# Fitting a nanobody to a PemK/MazF family toxin

How does a binder grip a surface where opposite charges sit side by side? Our target, a type II toxin-antitoxin system PemK/MazF family toxin from Bacillota, presents a helix mixing lysines, acids and hydrophobic side chains, beside a polar loop carrying two tyrosines.

Target sequence: MTGKAYVSTFQYYDIRSKKMSFKSRPVLVIGQADTSDYVVLPISRVTNKANLDNYYDVPIDPTDAPKMNLKQLSYVRTHKQTVVNAASLTKEIIDFRTEYEEIYLKILSKVEEFQSDLIKNAI

Starting nanobody: EVQLVESGGGLVQPGGSLRLSCAASGFTFSIRAQAWFRQAPGKEREFVAESNRLGLNFYGASVVGRFTMSRDDSKNTVYLQMNSLRAEDTAVYYCAAYVKPSLGNHTEYWGQGTLVTVSS

Folding the sequences together gives this model.
């Protein structure tokens, strides 16, 4: 799973409909946290651009990464890693590490930079 | 005043080489990384290369293997060595710098650009 992009399905409470609902979005798997849990980076359009980080949000243009089947310019959010259960990884999109190696290595480097700053600031 | 100044652009024949420079000055926060982008007429801006403060370099798919980024920290300058140039490398090349102020997201700064023309 590490290095692959997946469709991940998340459950959320929809305030408008007042019930639980599901949302799917692409994620990049970068590691395993334990036997059944994986560390992922969300891939998102970031529709409110005030939330973009010009360095940590790595753009993925549909024309540059056509095998991702993205409809619009999207971002791998390297400072937004999260842990998900394997069951939420519902469909493999592509082997991202193999197909887009240069972008993949840049993404990992930015995760490392973010984590280094996080630890330095926590001390 | 924050400035990024590109230089080294010009006319070169296919298969030739050029070295671009980007000198940075006036930054009050340390620079996280510097990058090169390019834009050809009628096309969207394209990522070319990026170098971070850890000394790692990353390249766009269209230039990997032909372009090399380097830095001279004593001059606050990054370079782009462009080899095996092709007509499709014709573009305005922009230098960018990423800075994280103490609060908030990274700020990006851009140079004015330098024109590279690859033509026989």
């Amino acid at each position: 799973m590490t290095g692959k992009a997946y469709v991940s399905t998340f459950q959320y409470y929809d305030i408008r409909s007042k019930k639980m609902s599901f949302k799917s979005r692409p994620v990049l798997v970068i590691g395993q946290a334990d036997t059944s849990d994986y560390v992922v980076l969300p891939i998102s359009r970031v529709t409110n651009k005030a939330n973009l980080d010009n360095y940590y949000d790595v753009p993925i243009d549909p024309t540059d990464a056509p095998k991702m089947n993205l409809k619009q310019l999207s971002y791998v959010r390297t400072h937004k890693q999260t842990v998900v259960n394997a069951a939420s990884l519902t469909k493999e999109i592509i082997d991202f590490r193999t197909e887009y190696e240069e972008i993949y290595l840049k993404i990992l480097s930015k995760v490392e930079e973010f984590q280094s700053d996080l630890i330095k600031n926590a001390i | 005043e924050v400035q990024l100044v590109e230089s080294g652009g010009g006319l070169v024949q296919p298969g030739g080489s050029l070295r671009l420079s980007c000198a940075a000055s006036g930054f009050t926060f340390s620079i996280r990384a510097q990058a090169w982008f390019r834009q050809a007429p009628g096309k969207e801006r394209e990522f070319v290369a990026e170098s971070n403060r850890l000394g790692l370099n990353f390249y766009g798919a269209s230039v990997v293997g032909r372009f090399t980024m380097s830095r001279d920290d004593s001059k606050n300058t990054v370079y782009l060595q462009m080899n095996s140039l092709r007509a499709e490398d014709t573009a305005v090349y922009y230098c960018a710098a990423y800075v994280k102020p103490s609060l908030g997201n990274h700020t990006e700064y851009w140079g004015q650009g330098t024109l590279v023309t690859v033509s026989s």

Numbering runs sequentially along each chain, without an antibody scheme. All structures and binding effects here are computed; none is measured. Each variant alters the binder and is compared with the incumbent, the best design so far.

## Val32, Ile33 and Trp98

We begin with valine in place of Arg32, isoleucine in place of Ala33 and tryptophan in place of Tyr98. Predicted affinity falls sharply, and no reliable pose emerges.

All three original residues rest against target Tyr55. Arg32, in CDR1, also hydrogen-bonds to target Tyr56 and forms salt bridges with Glu113 and Asp117. Valine's side chain can do neither, and the other swaps may crowd the tyrosine.

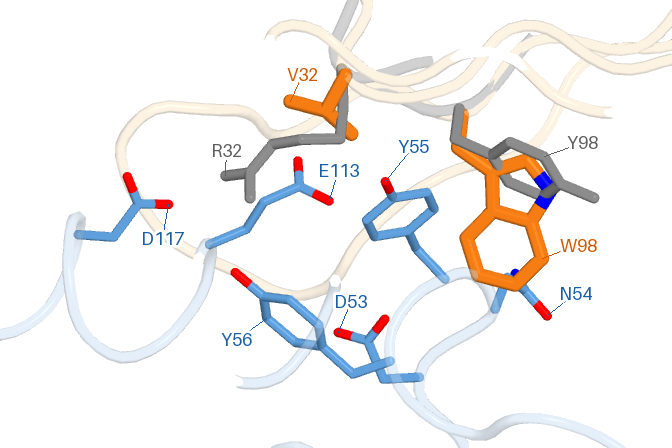
Valine for Arg32 and tryptophan for Tyr98, overlaid on the incumbent's pose, with old side chains gray, new ones orange and target residues, including Tyr55, Glu113 and Asp117, blue. In every panel, a dashed line is a polar contact in that particular model; only those that persist from model to model count as bonds in the text.

## Ile33, Lys105 and Val106

Isoleucine in place of Ala33, lysine in place of Asn105 and valine in place of His106 bring a large predicted loss.

The model cannot place this variant confidently. In CDR3, Asn105 bonds to the target's Leu52 backbone, while His106 bonds to target Asp53 and Asn54 and lies against both loop tyrosines. Losing that polar ring plausibly contributes.

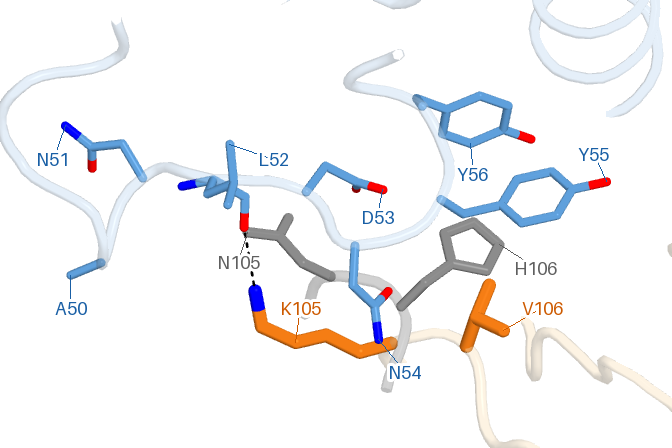
Valine for His106 and lysine for Asn105, beside target residues Ala50 through Tyr56.

## Trp56, Phe59 and Phe98

With tryptophan in place of Leu56 and phenylalanine in place of both Tyr59 and Tyr98, predicted binding is reduced.

Leu56, in CDR2, only grazes target Ser109; tryptophan packs against it and Leu105. Phe59 keeps the backbone hydrogen bond to target Glu102, and Phe98 still meets target Asn54 and Tyr55. These contacts do not explain the decline.

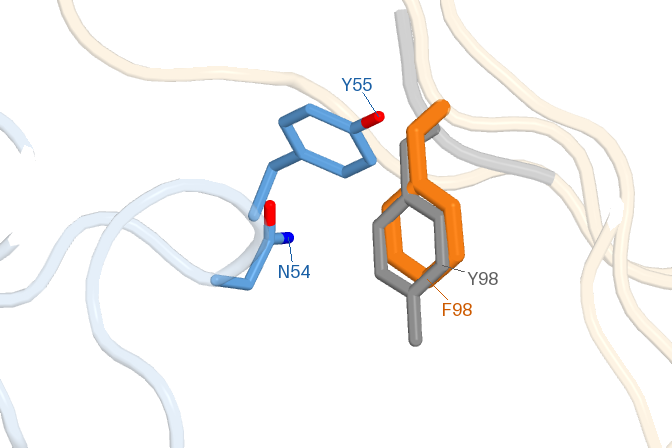
Phenylalanine for Tyr98, beside target Asn54 and Tyr55.

## Tyr50 and His59

Tyrosine in place of Glu50, with histidine in place of Tyr59, is predicted to be very harmful.

Glu50, in CDR2, forms a salt bridge with target Lys110, which neutral tyrosine cannot replace. Position 59 bonds through the backbone, but with the pose now uncertain, we cannot clear histidine of blame.

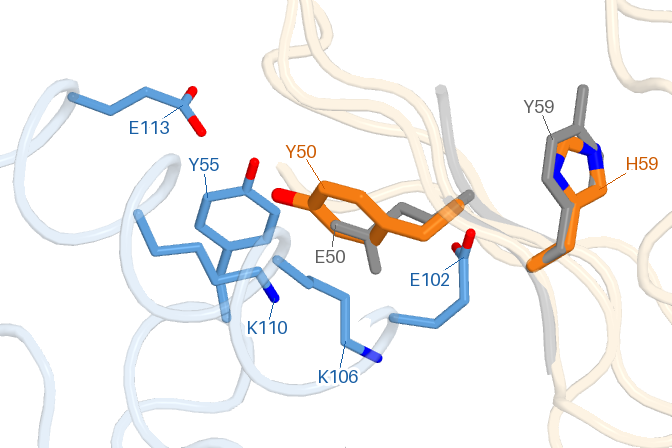
Tyrosine for Glu50 and histidine for Tyr59, overlaid on the incumbent's pose near target Glu102 and Lys110.

## Asp52 and Val54

Next come aspartate in place of Asn52 and valine in place of Leu54. This variant is far less likely to bind, by the model.

No dependable pose remains. Binder Asn52 hydrogen-bonds to target Ser109 and rests against Glu113, which Leu54 merely brushes. Aspartate gives up the amide's hydrogen-bond donor and may be repelled by that glutamate.

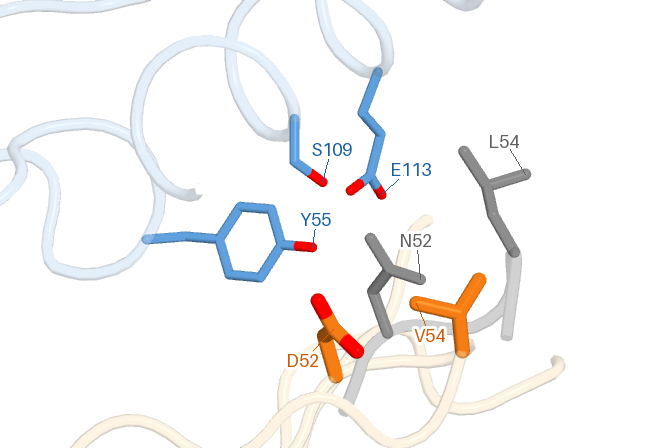
Aspartate for Asn52 and valine for Leu54, near target Ser109 and Glu113.

## Arg50, Phe52 and Asp59

Arginine in place of Glu50, phenylalanine in place of Asn52 and aspartate in place of Tyr59 make predicted affinity fall steeply.

The placement is uncertain, but the old contacts suggest why. Arginine would face the like-charged target Lys110, phenylalanine's ring cannot hydrogen-bond to target Ser109, and aspartate brings an acid near target Glu102.

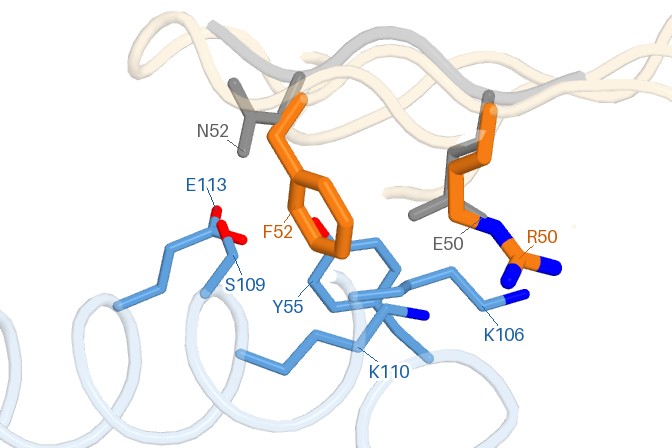
Phenylalanine for Asn52 and arginine for Glu50, overlaid on the incumbent's pose near target Ser109 and Lys110.

## Tyr58 and Phe105

For tyrosine in place of Phe58 and phenylalanine in place of Asn105, the predicted loss is large, with no convincing pose.

Phe58, in CDR2, lies on target Leu105, Lys106 and Ser109, where an added hydroxyl may fit poorly. Meanwhile, an amide bonded to the target loop gives way to a nonpolar ring. Either swap could be responsible.

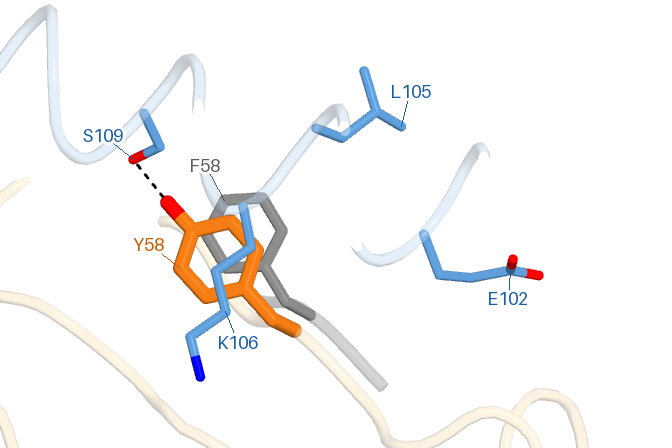
Tyrosine for Phe58, beside target Leu105, Lys106 and Ser109.

## Asn106 and Gln107

With asparagine in place of His106 and glutamine in place of Thr107, predicted binding is greatly reduced.

Asparagine keeps a hydrogen bond to target Asp53 and still meets Tyr55, but the backbone bonds and the packing on target Tyr56 disappear. Gln107 loses threonine's faint touch on target Asn54, and binder Asn105 lets go of the loop. Salt bridges gained on the helix apparently cannot compensate.

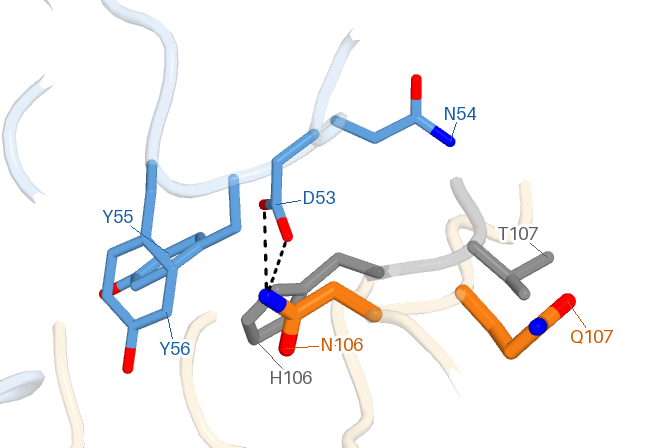
Asparagine for His106 and glutamine for Thr107, beside target Asp53 through Tyr56.

## Arg105, Glu107 and Arg108

Arginine in place of Asn105, glutamate in place of Thr107 and arginine in place of Glu108 give a predicted gain. This variant becomes the incumbent, carrying all three swaps forward.

Arg105 trades the bond to the target's Leu52 backbone for one to Asn51, and packs against Asn51 and Asp53. Positions 107 and 108 meet target Asn54 much as before. A more positive CDR3 may suit the neighborhood of Asp53, though no swap can claim the credit alone.

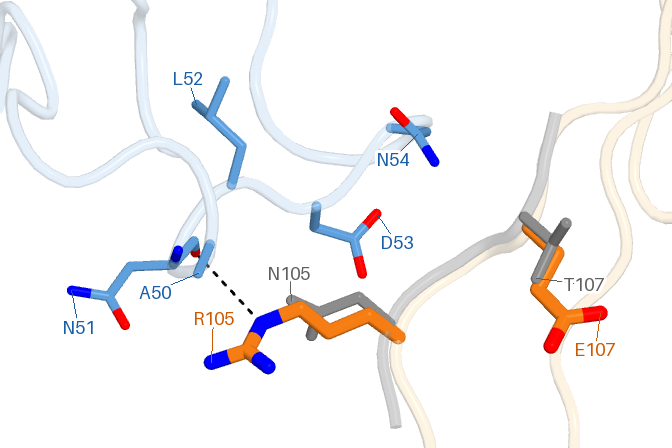
Arginine for Asn105 and glutamate for Thr107, beside target Ala50 through Asn54.

## Arg54 and Ile101

With arginine in place of Leu54 and isoleucine in place of Pro101, predicted affinity rises. Both swaps pass into the new incumbent.

Leucine only skims the helix, whereas Arg54 packs against target Glu112 and forms a salt bridge with it. Position 101 has no lasting contact before or after, but removing proline may let CDR3 resettle: binder Lys100 now pairs with target Asp117, and binder Leu103 lies on Phe114 and Asp117. Arg105, however, loses its Asn51 bond and its packing on Asp53.

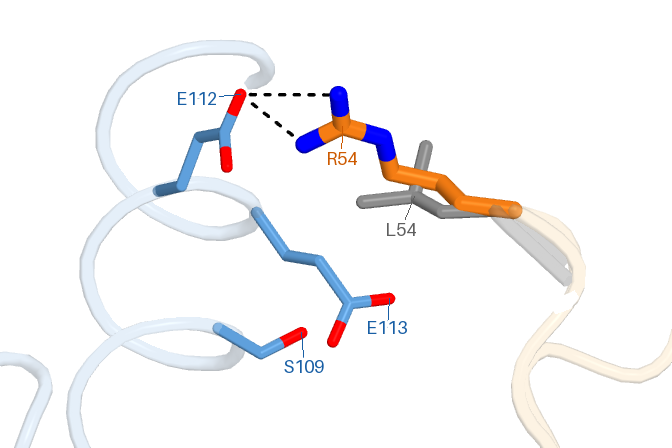
Arginine for Leu54, near target Ser109, Glu112 and Glu113.

## Leu29 and Asp56

Leucine in place of Phe29, with aspartate in place of Leu56, leaves the binder much less likely to bind, by the model.

The pose becomes unreliable, yet Phe29 has no steady target contact and Leu56 only brushes target Ser109. The contacts offer little explanation; Phe29 may support CDR1 from within.

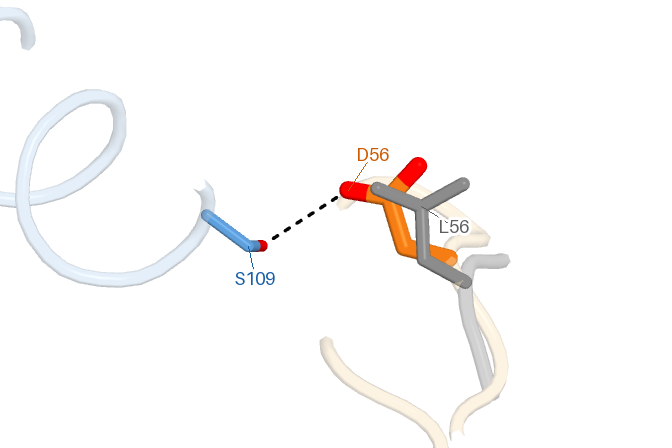
Aspartate for Leu56, near target Ser109.

## Ala56, Phe59 and Ser98

Alanine in place of Leu56, phenylalanine in place of Tyr59 and serine in place of Tyr98 are together predicted to be very harmful.

The earlier Phe59 variant, which has a ring at 98, holds its pose; this one does not. Serine's inability to cover target Asn54 and Tyr55 is a reasonable suspect, though position 56 and the incumbent also differ.

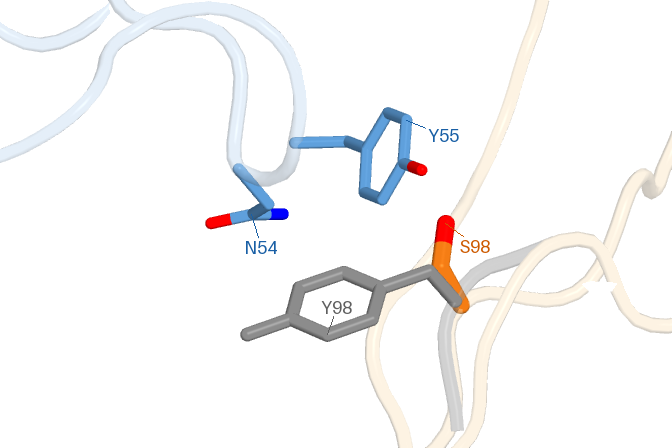
Serine for Tyr98, overlaid on the incumbent's pose beside target Asn54 and Tyr55.

## His59, Lys98 and Leu108

Now take histidine in place of Tyr59, lysine in place of Tyr98 and leucine in place of Arg108. Predicted affinity drops heavily, leaving no trustworthy pose.

Tyr98 and Arg108 both pack against target Asn54. Lysine lacks the flat face that also meets target Tyr55, and leucine removes a polar neighbor of the loop. His59 may contribute too.

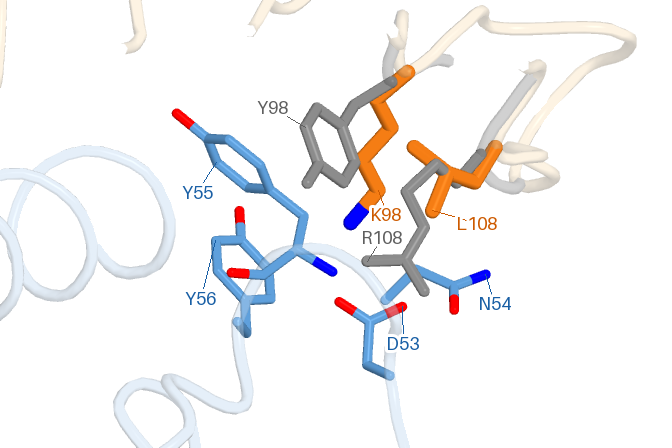
Lysine for Tyr98 and leucine for Arg108, overlaid on the incumbent's pose beside target Asn54 and Tyr55.

## Asp56 and Ser57

Aspartate in place of Leu56 and serine in place of Asn57 produce a large predicted loss.

The originals make only glancing contact with target Ser109 and Glu102 respectively, yet the model finds no secure pose. Both Asp56 variants fare badly, hinting that an acid is unwelcome near this glutamate-bearing helix, though that swap never appears alone.

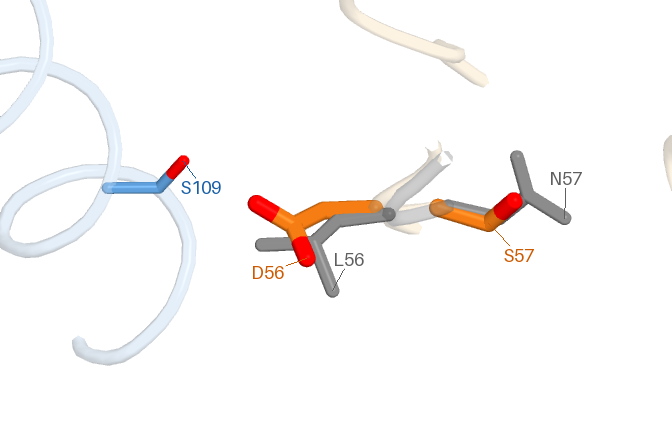
Aspartate for Leu56, accompanied by serine for Asn57, near target Ser109.

## Pro100, Pro103 and Asn105

With proline in place of both Lys100 and Leu103, and asparagine in place of Arg105, predicted binding is reduced.

Pro100 loses the salt bridge to target Asp117. Leu103 covers target Phe114, Asp117 and Leu118, whereas proline just reaches Asn121. Asn105 makes no steady contact, and His106 loses its backbone bond to target Asp53. The prolines probably cost both side-chain contacts and loop shape.

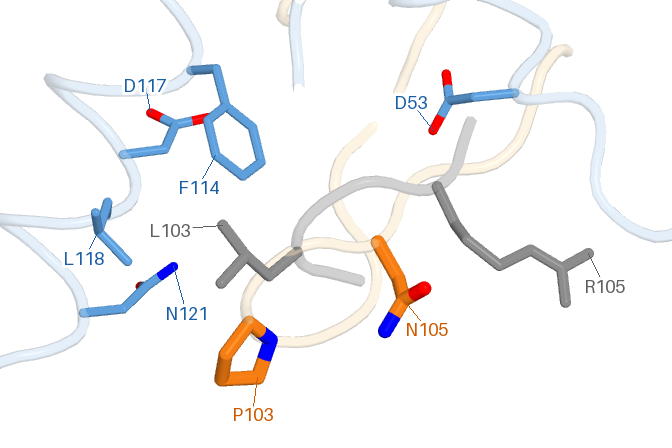
Proline for Leu103 and asparagine for Arg105, near target Asp53, Phe114, Leu118 and Asn121.

## What this target wants

The best design carries Arg54, Ile101, Arg105, Glu107 and Arg108. Its modelled interface is confident, and its predicted binding is greatly improved over the start.

Final nanobody: EVQLVESGGGLVQPGGSLRLSCAASGFTFSIRAQAWFRQAPGKEREFVAESNRRGLNFYGASVVGRFTMSRDDSKNTVYLQMNSLRAEDTAVYYCAAYVKISLGRHERYWGQGTLVTVSS

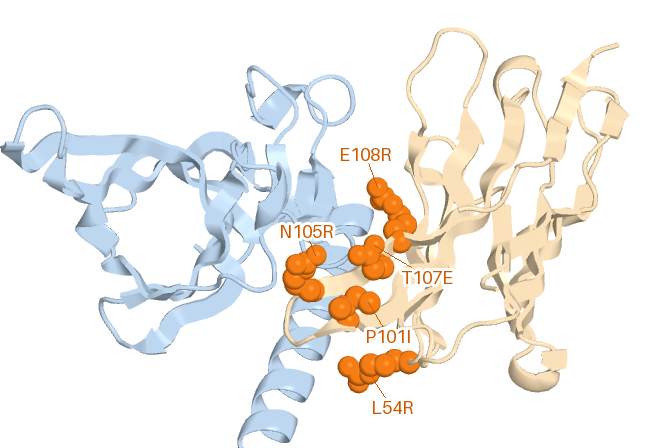
The final complex, with the target pale blue, the binder pale orange and side chains that differ from the start as orange spheres.

Because swaps come in groups, single-position preferences remain inferences. At the target loop, the predictions favor binder His106 for hydrogen bonding and ring packing, with an aromatic Tyr98, a small Ala33 and Arg32 gathered around target Tyr55. Arg108 rests on target Asn54.

Along the helix, they favor complementary charges: binder Glu50 for target Lys110, Arg54 for Glu112, and Arg32 and Lys100 for Asp117. Binder Phe58 and Leu103 supply hydrophobic packing, Asn52 offers a neutral amide to target Ser109, and Tyr59 bonds through the backbone to target Glu102.

The predictions discourage variants that give the binder acids at 52, 56 or 59, remove the charge at 32 or the acid at 50, strip the rings from 98 or 106, or put prolines at 100 and 103.